The target is an ASCH domain-containing protein from the bacterium Nocardioides, and the sequence shown may be a single domain of it.

Target sequence: MSDTESLVAAFWEVAKRRARLSSLPGYFGPSALESLAPPAWSFGDSADGEALLTELLASGSLTSEVPLSDYTDADEALPETGTLGILLDGAGAPVALVVTDEVQVSTAAAGETVSETLRVVYRA

The site mixes acidic and greasy ground. Target D45, D48, E65, D70, D73, E76 and E116 offer negative charge, while target W41, L52, P67, V66 and A74 offer nonpolar surface. The binder is an antibody Fv, a heavy-chain and a light-chain variable domain, with residues numbered sequentially along each chain.

Starting design, heavy chain then light chain: VH: EVQLQESGTELVKPGASVKISCKASGYNIASGAMHWVKQRPEQGLEWIGYIFLKVDKIKYNEKFKVKATLTADQSSSTAYMQLNSLTSEDSAVYFCKRPSPRRLYLEYWGQGTTLTVSS VL: DIELTQSPSSLSASLGGKVTITCKASQDVSRSFGWYQHKPGKGPRLLIHYASKLQPGIPSRFRGSGSGRDYSFSISNLEGGDIATYYCLQHSKGYTFGGGTKLEIK

Predicted structure:
Amino acid sequence: MSDTESLVAAFWEVAKRRARLSSLPGYFGPSALESLAPPAWSFGDSADGEALLTELLASGSLTSEVPLSDYTDADEALPETGTLGILLDGAGAPVALVVTDEVQVSTAAAGETVSETLRVVYRA
Amino acid sequence: EVQLQESGTELVKPGASVKISCKASGYNIASGAMHWVKQRPEQGLEWIGYIFLKVDKIKYNEKFKVKATLTADQSSSTAYMQLNSLTSEDSAVYFCKRPSPRRLYLEYWGQGTTLTVSS
Amino acid sequence: DIELTQSPSSLSASLGGKVTITCKASQDVSRSFGWYQHKPGKGPRLLIHYASKLQPGIPSRFRGSGSGRDYSFSISNLEGGDIATYYCLQHSKGYTFGGGTKLEIK
């Protein structure tokens, strides 16, 4: 049973038209006609992930900072500027199309950090 | 690497209060939630609440809303939990926990603080 | 409040065997559900999130499944290092742990 995958596909069909991807500031990916759905993800399906989601949706933009070690401990690549994501709520329902506006790696007192700025480009 | 160091074992009398600390290294504690979890051998694990400075949120399990007060000090990189009006039911191991504030699904846990409330 | 009923409360199994632990929620938690391993002297360790997705570095012999109110967790090819207490967790509405399952290997 893949309710999330069906919801993501339906969301993407609308979002790619409404977002006008070929003219979207800060987007560096392929045209909407040939694009596969971007990865769908959430801040987690818990109350603290919901707090980040609420903040992003309310302000239209969110910059988050995590230690670089979070990415290396998870064996995950850093996010890339200009890429899209389909943001899910805690129930797995798509709620926004976002673009990564900026990724910075910097040194702070606590060590190296990764700062990622997300921008909402379409909301359901 | 993120590490969470909790305060040591606490022995307190009924009716008193205690403040348990969780010092973070390798991590800006404002950038994500800090959760607290109670563990008793026969009752297992119970979630107490979280504090998330970046989004100015503190959330409590209703069961603990009067018992516990969560605070954090970013300059010392330390989260705190104060437990009030202690009874024998509060004797437990208390863990702090940091999930990743990102879709990485990581969690880091403190070593636990053993609290004993004895008459 | 959502309650989790975790079964069994204890298990004994042989090296190389398989065990299954179940957890039933009092209401639908929509796969906002995880499984933890807890060994004495250490903090709990998240093994599985979103009902079935393994954490990085967790071997595929650990497996989770389920939806709605009914969730299960299994460990295949049991090793001595698997001796621990295992907890389910829902985080759809607040946070609730199951009662735990103590696993012993003989």

In this design, heavy-chain R98 forms a salt bridge with target D70, and heavy-chain H35 hydrogen-bonds to target D48. Light-chain S32, H91 and Y95 cover the stretch from target D45 to D48. Every structure and outcome below is computed by a prediction model; none has been tested in the laboratory.

Each step makes one or more replacements in the working design, which is the best design so far. Try to guess each answer before reading on.

## Step 1: heavy-chain 27 and 104, light-chain 95

What do heavy-chain Y to F at position 27, heavy-chain L to W at position 104 and light-chain Y to N at position 95 do to binding?

Result: They weaken predicted binding, so the working design stays as it is. Before the change, heavy-chain Y27 in the first loop (CDR-H1) rests on target P67, and L104 in the third loop (CDR-H3) covers target D70, Y71, A74 and E76. Light-chain Y95 in CDR-L3 touches target S46 and A47 and hydrogen-bonds to D48. The model finds no dependable placement for the variant. Asparagine cannot supply tyrosine's aromatic surface, which may contribute, but the three effects cannot be separated.

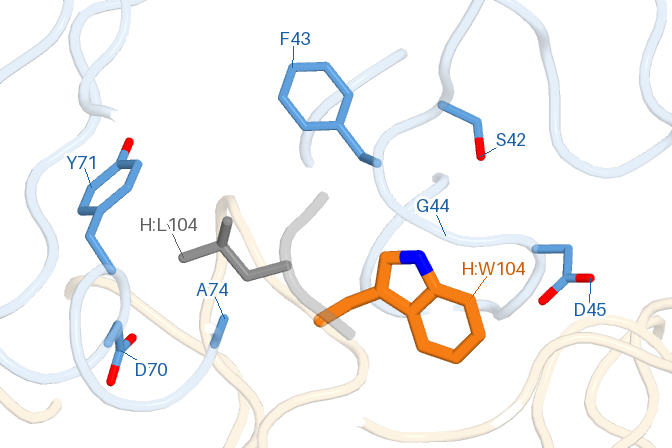
Heavy-chain L to W at position 104, old side chain gray and new one orange, laid onto the earlier pose beside target D70, Y71 and A74 in blue. These views use one predicted model apiece and draw its polar contacts as dashes; the description keeps to bonds found in a majority of the models.

## Step 2: heavy-chain 99 and 100

How do heavy-chain P to I at position 99 and S to E at position 100 alter the way the binder recognises the target?

Result: Predicted recognition worsens by a large margin, and neither replacement is kept. Both residues sit in CDR-H3. P99 only grazes target D48, while S100 hydrogen-bonds to target D70. With both changed, no reliable pose emerges. Glutamate is larger than serine and carries the same charge as D70, a likely source of trouble, though the pair is tested together.

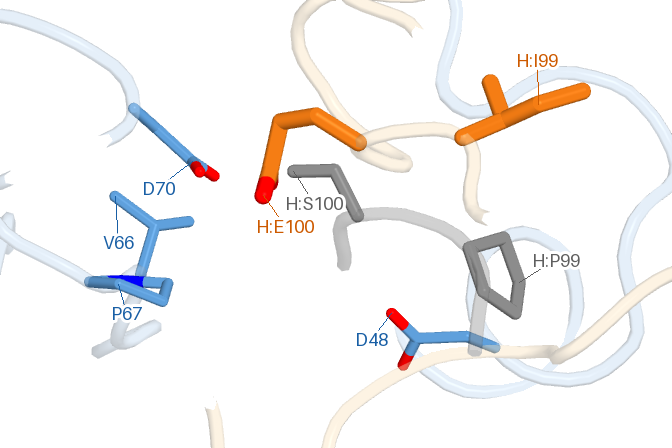
Heavy-chain S to E at position 100 and P to I at position 99, near target D48, V66, P67 and D70.

## Step 3: heavy-chain 100

Would heavy-chain S to D at position 100 disrupt binding to the target?

Result: Yes, predicted binding is badly disrupted, and S100 stays. This replacement stands alone, so the loss belongs to it. The serine's hydrogen bond to target D70 gives way to a variant with no trustworthy pose. Aspartate is only a little larger than serine, but it is negatively charged, and repulsion from D70 is the probable reason.

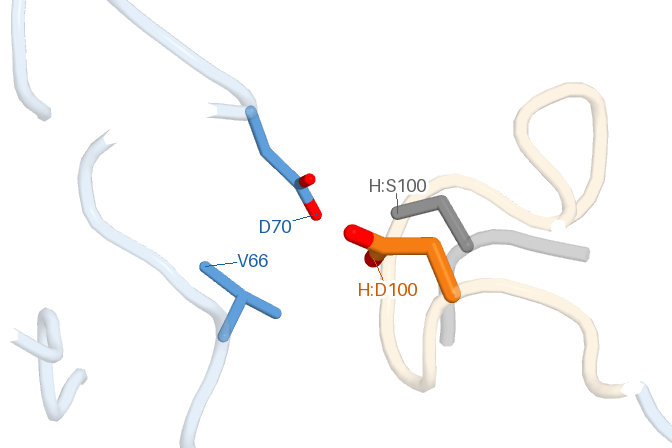
Heavy-chain S to D at position 100, near target V66 and D70.

## Step 4: heavy-chain 52, 101 and 103

Tighter or looser binding after heavy-chain F to I at position 52, P to R at position 101 and R to P at position 103?

Result: Much looser, by prediction, and the working design is unchanged. F52 in CDR-H2 sits against target L52. In CDR-H3, P101 covers target V66 and R103 lies on target W41. The model cannot place the altered binder with confidence. The set removes an aromatic ring and puts a charged side chain where a nonpolar one met valine; either could hurt, and the step does not say which does.

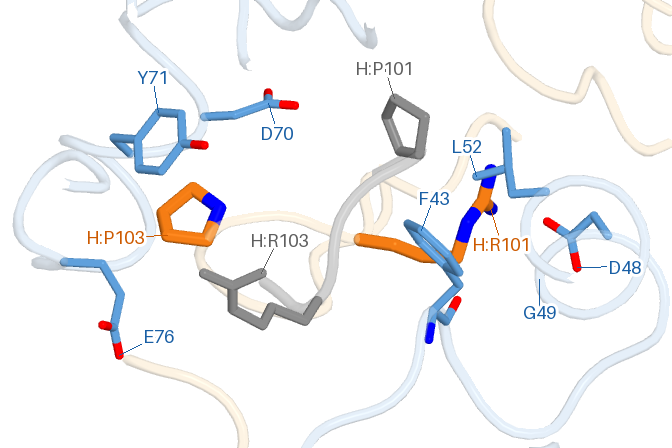
Heavy-chain P to R at position 101 and R to P at position 103, laid onto the earlier pose near target F43, D48, G49, L52, D70, Y71 and E76.

## Step 5: heavy-chain 100, light-chain 50

Heavy-chain S to H at position 100 with light-chain Y to N at position 50: keep or toss, binding-wise?

Result: Toss; predicted binding is far worse. Heavy-chain S100 again starts with its hydrogen bond to target D70, and light-chain Y50 in CDR-L2 has only a faint contact with target D45. The variant yields no pose worth trusting. Histidine is not acidic, so charge repulsion cannot be the explanation here; its greater size may be, although the light-chain change could also contribute.

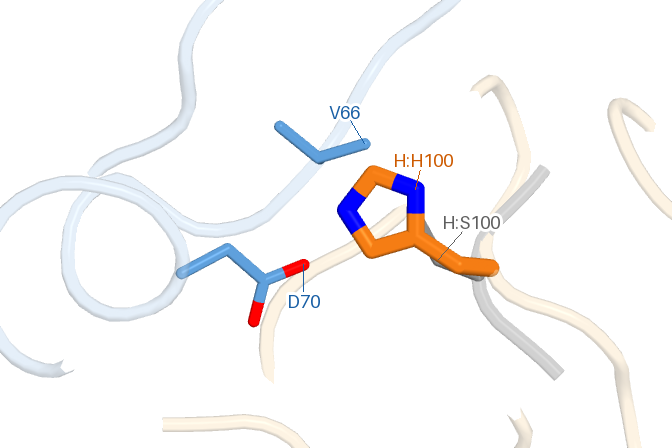
Heavy-chain S to H at position 100, near target V66 and D70.

## Step 6: heavy-chain 101, light-chain 56

For a report that needs a short answer: what is the expected effect on binding of heavy-chain P to R at position 101 and light-chain P to V at position 56?

Result: They are expected to diminish binding, and both prolines remain. Heavy-chain P101 lies against target V66, and light-chain P56 in CDR-L2 lies against target A74. The variant's placement is too uncertain to read new contacts from. A charged arginine is a poor match for nonpolar V66, which may explain part of the loss, but the pair is not separated.

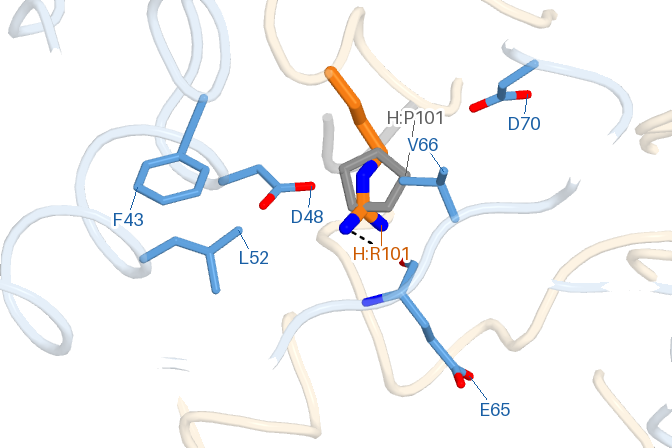
Heavy-chain P to R at position 101, near target F43, D48, L52, E65, V66 and D70.

## Step 7: heavy-chain 102

What does heavy-chain R to E at position 102 do to binding?

Result: It weakens predicted binding severely, and R102 stays. This CDR-H3 arginine forms a salt bridge with target E116. Glutamate reverses the charge, so attraction would become repulsion, the likely cause of the loss. The model gives no dependable pose for the variant, and with a single replacement there is nothing else to blame.

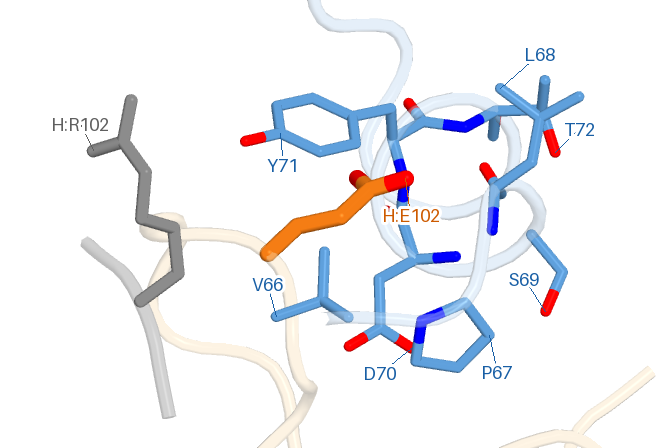
Heavy-chain R to E at position 102, laid onto the earlier pose near target V66, P67, L68, S69, D70, Y71 and T72.

## Step 8: heavy-chain 31

How does heavy-chain S to H at position 31 alter the way the binder recognises the target?

Result: Predicted recognition is about unchanged, so the working design keeps its serine. S31 in CDR-H1 touches target E65 and its side chain hydrogen-bonds to E65's backbone. Histidine still touches E65 but loses that hydrogen bond. Elsewhere, heavy-chain R98 gains contact with target P67 and Y108 with target D70, which may offset the loss.

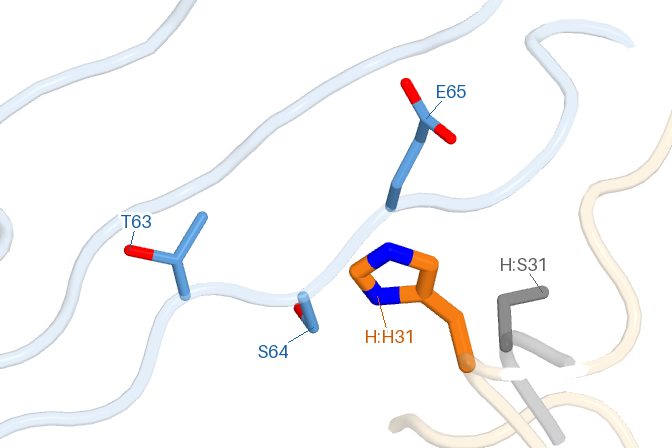
Heavy-chain S to H at position 31, near target T63, S64 and E65.

## Step 9: heavy-chain 26

Would heavy-chain G to P at position 26 disrupt binding to the target?

Result: Yes, the model predicts a heavy loss, and G26 stays. This glycine, at the start of CDR-H1, makes only slight contact with target P67 and A110, so its contacts do not account for the size of the effect. Proline is bulkier and stiffens the backbone, which may upset the loop. No confident placement is available to check that idea.

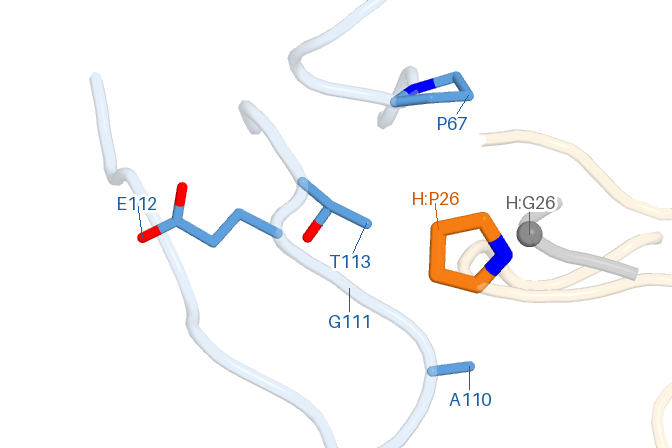
Heavy-chain G to P at position 26, near target P67, A110, G111, E112 and T113.

## Step 10: heavy-chain 31

Tighter or looser binding after heavy-chain S to D at position 31?

Result: Tighter, by prediction, and D31 joins the working design. The aspartate side chain keeps the hydrogen bond to the backbone of target E65 and now rests on target S64. The whole pose shifts: heavy-chain Q3 gains a hydrogen bond to target S69 and Y27 reaches target V66, while R103 leaves target W41 and L104 leaves target D70. Keeping a small polar side chain probably helps, but an acid near E65 is not an obvious gain, and the contacts do not fully explain it.

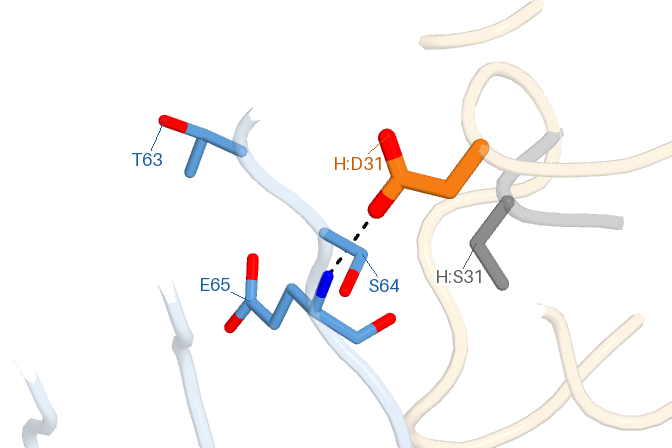
Heavy-chain S to D at position 31, near target T63, S64 and E65.

## Step 11: light-chain 91 and 92

Light-chain H to G at position 91 and S to Y at position 92: keep or toss, binding-wise?

Result: Either; predicted binding is about the same, and the working design retains H91 and S92. In CDR-L3, H91 hydrogen-bonds to target D45 and touches D45 and S46. Glycine gives that up for a backbone-to-backbone hydrogen bond with target A47. Y92 adds only a light touch on D45 and A47. Light-chain Y95 gains a hydrogen bond to the backbone of target D48 while S32 loses one to D45, so gains and losses seem to balance.

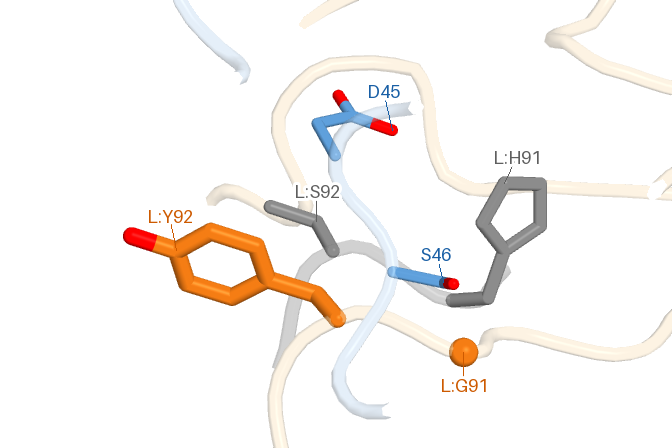
Light-chain H to G at position 91 and S to Y at position 92, near target D45 and S46.

## Step 12: heavy-chain 33, 54 and 103

For a report that needs a short answer: what is the expected effect on binding of heavy-chain A to S at position 33, K to L at position 54 and R to F at position 103?

Result: They are expected to enhance binding, and all three enter the working design. S33 in CDR-H1 gains a hydrogen bond to target D48, where alanine had only a faint contact. F103 in CDR-H3 trades arginine's salt bridge with target E76 for broader contact with D70, Y71, A74 and E76. L54 in CDR-H2 loses lysine's hydrogen bond to the backbone of target T63 and only lightly touches L52 and L62. The added polar contact at 33 and aromatic surface at 103 are plausible contributors, but the credit is shared.

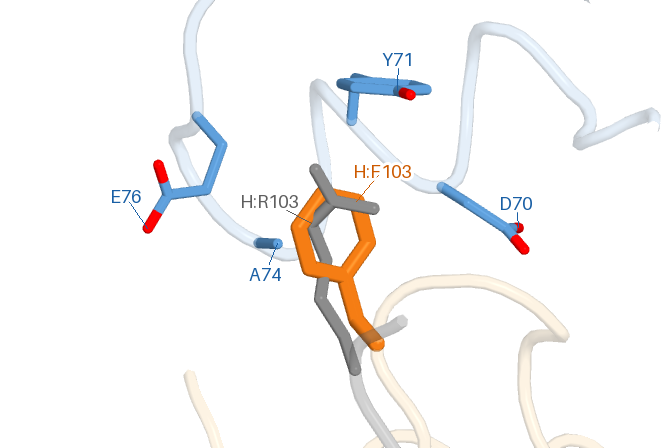
Heavy-chain R to F at position 103, near target D70, Y71, A74 and E76.

## Step 13: heavy-chain 30, light-chain 91

What do heavy-chain A to R at position 30 and light-chain H to G at position 91 do to binding?

Result: They strengthen predicted binding, and both are carried forward. Heavy-chain A30 in CDR-H1 has no lasting contact; the arginine side chain hydrogen-bonds to the backbone of target T63. Light-chain G91 gives up histidine's contact with target D45 and S46 for a backbone-to-backbone hydrogen bond with A47. Light-chain Y95 also gains contact with A47 and a hydrogen bond to D48. Arginine's long polar side chain probably helps, though the step does not isolate it.

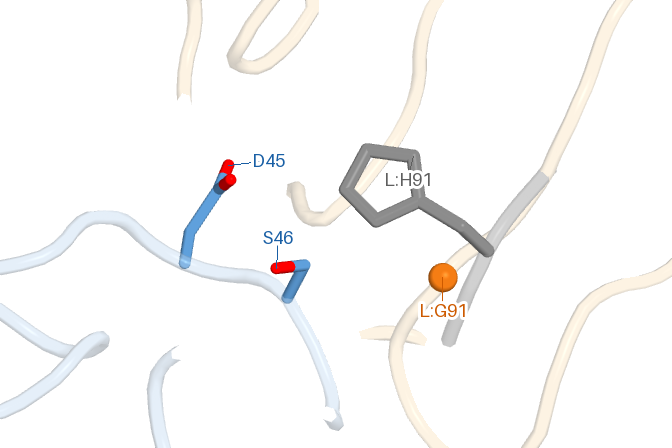
Light-chain H to G at position 91, near target D45 and S46.

## Step 14: heavy-chain 52 and 105, light-chain 31

How do heavy-chain F to I at position 52, heavy-chain Y to P at position 105 and light-chain R to K at position 31 alter the way the binder recognises the target?

Result: Predicted recognition worsens greatly, and none is kept. Heavy-chain F52 touches target D48 and L52; isoleucine moves to A47 and A51. Heavy-chain Y105 and light-chain R31 lose their faint contacts with target A74 and D45. Heavy-chain S100, P101 and L104 also lose contacts with D70, V66 and D48 respectively. Losing the aromatic ring at 52 may matter, but the cause stays shared.

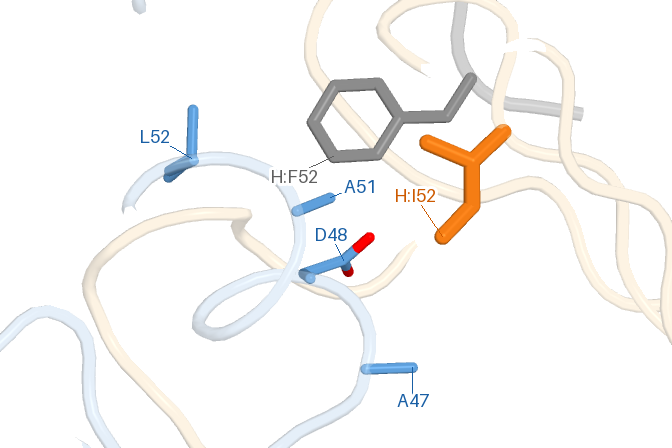
Heavy-chain F to I at position 52, near target A47, D48, A51 and L52.

## Step 15: heavy-chain 30 and 35, light-chain 95

Would heavy-chain R to K at position 30, heavy-chain H to Q at position 35 and light-chain Y to N at position 95 disrupt binding to the target?

Result: Yes, predicted binding is weaker, and the working design is unchanged. Heavy-chain K30 loses arginine's hydrogen bond to the backbone of target T63, and Q35 loses histidine's to target D48. Light-chain N95 keeps no steady contact, where tyrosine hydrogen-bonds to target S46 and D48 and covers S46 and A47. Asparagine's smaller, non-aromatic side chain is a likely part of the problem, alongside the other two losses.

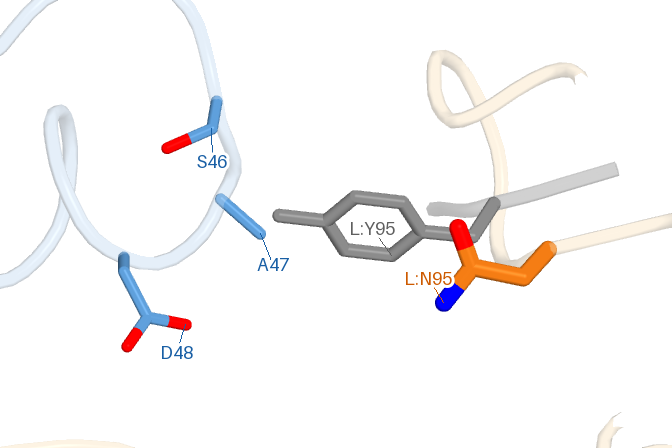
Light-chain Y to N at position 95, near target S46, A47 and D48.

## Step 16: heavy-chain 55 and 105, light-chain 91

Tighter or looser binding after heavy-chain V to I at position 55, heavy-chain Y to K at position 105 and light-chain G to S at position 91?

Result: Much looser, by prediction, and all three are dropped. Heavy-chain I55 in CDR-H2 keeps target A51 and E55 but loses L52. K105 gains a salt bridge with target E76, yet this does not rescue the design. Light-chain S91 touches target S46 but loses glycine's backbone hydrogen bond with A47. Heavy-chain D31 also loses its contacts with S64 and E65. The extra bulk at 55 may be unwelcome, but the contacts do not single out a culprit.

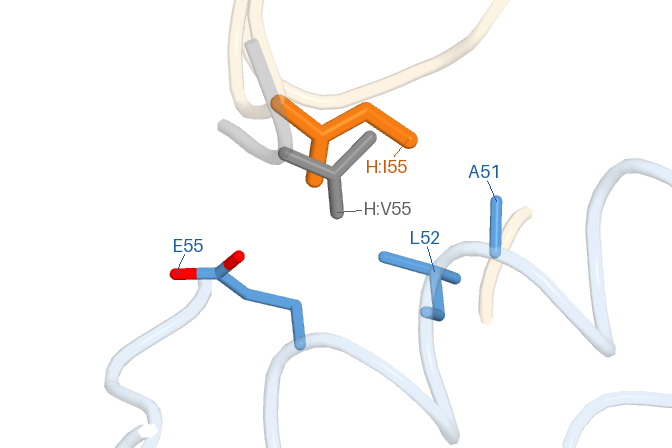
Heavy-chain V to I at position 55, near target A51, L52 and E55.

## Step 17: heavy-chain 99 and 101

Heavy-chain P to H at position 99 and P to I at position 101: keep or toss, binding-wise?

Result: Either; predicted binding is about the same, and the working design keeps both prolines. H99 grazes target D48 just as P99 does. I101 stays on target V66 and adds S64. R102 swaps target W41 for Y71, while S100 and Y108 lose contact with D70. Position 101 remains nonpolar, which may be why little changes.

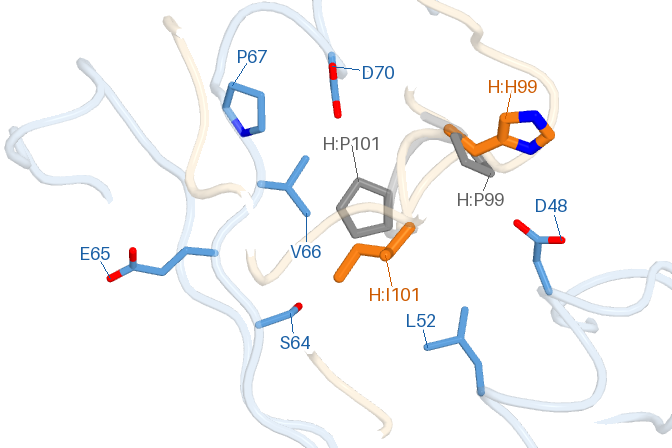
Heavy-chain P to I at position 101 and P to H at position 99, near target D48, L52, S64, E65, V66, P67 and D70.

## The design that stands

The best design overall is the one reached at step 13. It carries heavy-chain R30, D31, S33, L54 and F103 and light-chain G91, and is predicted to bind far better than the start.

Final design, heavy chain then light chain: VH: EVQLQESGTELVKPGASVKISCKASGYNIRDGSMHWVKQRPEQGLEWIGYIFLLVDKIKYNEKFKVKATLTADQSSSTAYMQLNSLTSEDSAVYFCKRPSPRFLYLEYWGQGTTLTVSS VL: DIELTQSPSSLSASLGGKVTITCKASQDVSRSFGWYQHKPGKGPRLLIHYASKLQPGIPSRFRGSGSGRDYSFSISNLEGGDIATYYCLQGSKGYTFGGGTKLEIK

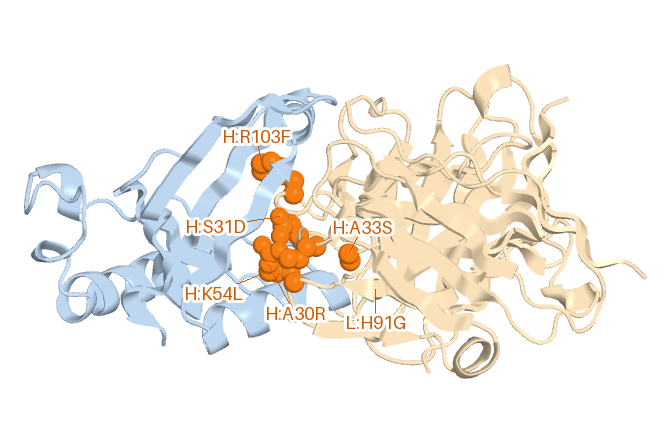
The whole final complex, target pale blue and binder pale orange, with side chains that differ from the start shown as orange spheres.

## What this target wants from a binder

The predictions favor a heavy chain that does most of the work. At heavy-chain 100, facing target D70, they favor a small, uncharged polar residue: aspartate fails alone, and glutamate and histidine fail in company. At 102, arginine is favored over glutamate; it begins paired with target E116 and ends against W41 and V66, so its role shifts with the pose.

Heavy-chain 101 appears to want a nonpolar side chain against target V66: both sets with arginine lose, while the pair with isoleucine holds steady. Aromatic residues look suited to 52 and 103, and valine to 55, but those lessons come from combined replacements.

In CDR-H1, keep glycine at 26. Position 31 tolerates histidine but favors aspartate, which keeps the hydrogen bond to target E65's backbone. Arginine at 30 and serine at 33 add polar contacts to T63 and D48, with their individual shares unproven.

On the light chain, tyrosine at 95 seems worth protecting, since both sets that replace it with asparagine lose. Glycine at 91 is compatible with good predicted binding, though never tested alone. Above all, avoid placing new acids opposite target D70 or E116, and be wary of a lone new salt bridge: the one from K105 to E76 arrives in a design that is predicted to do much worse.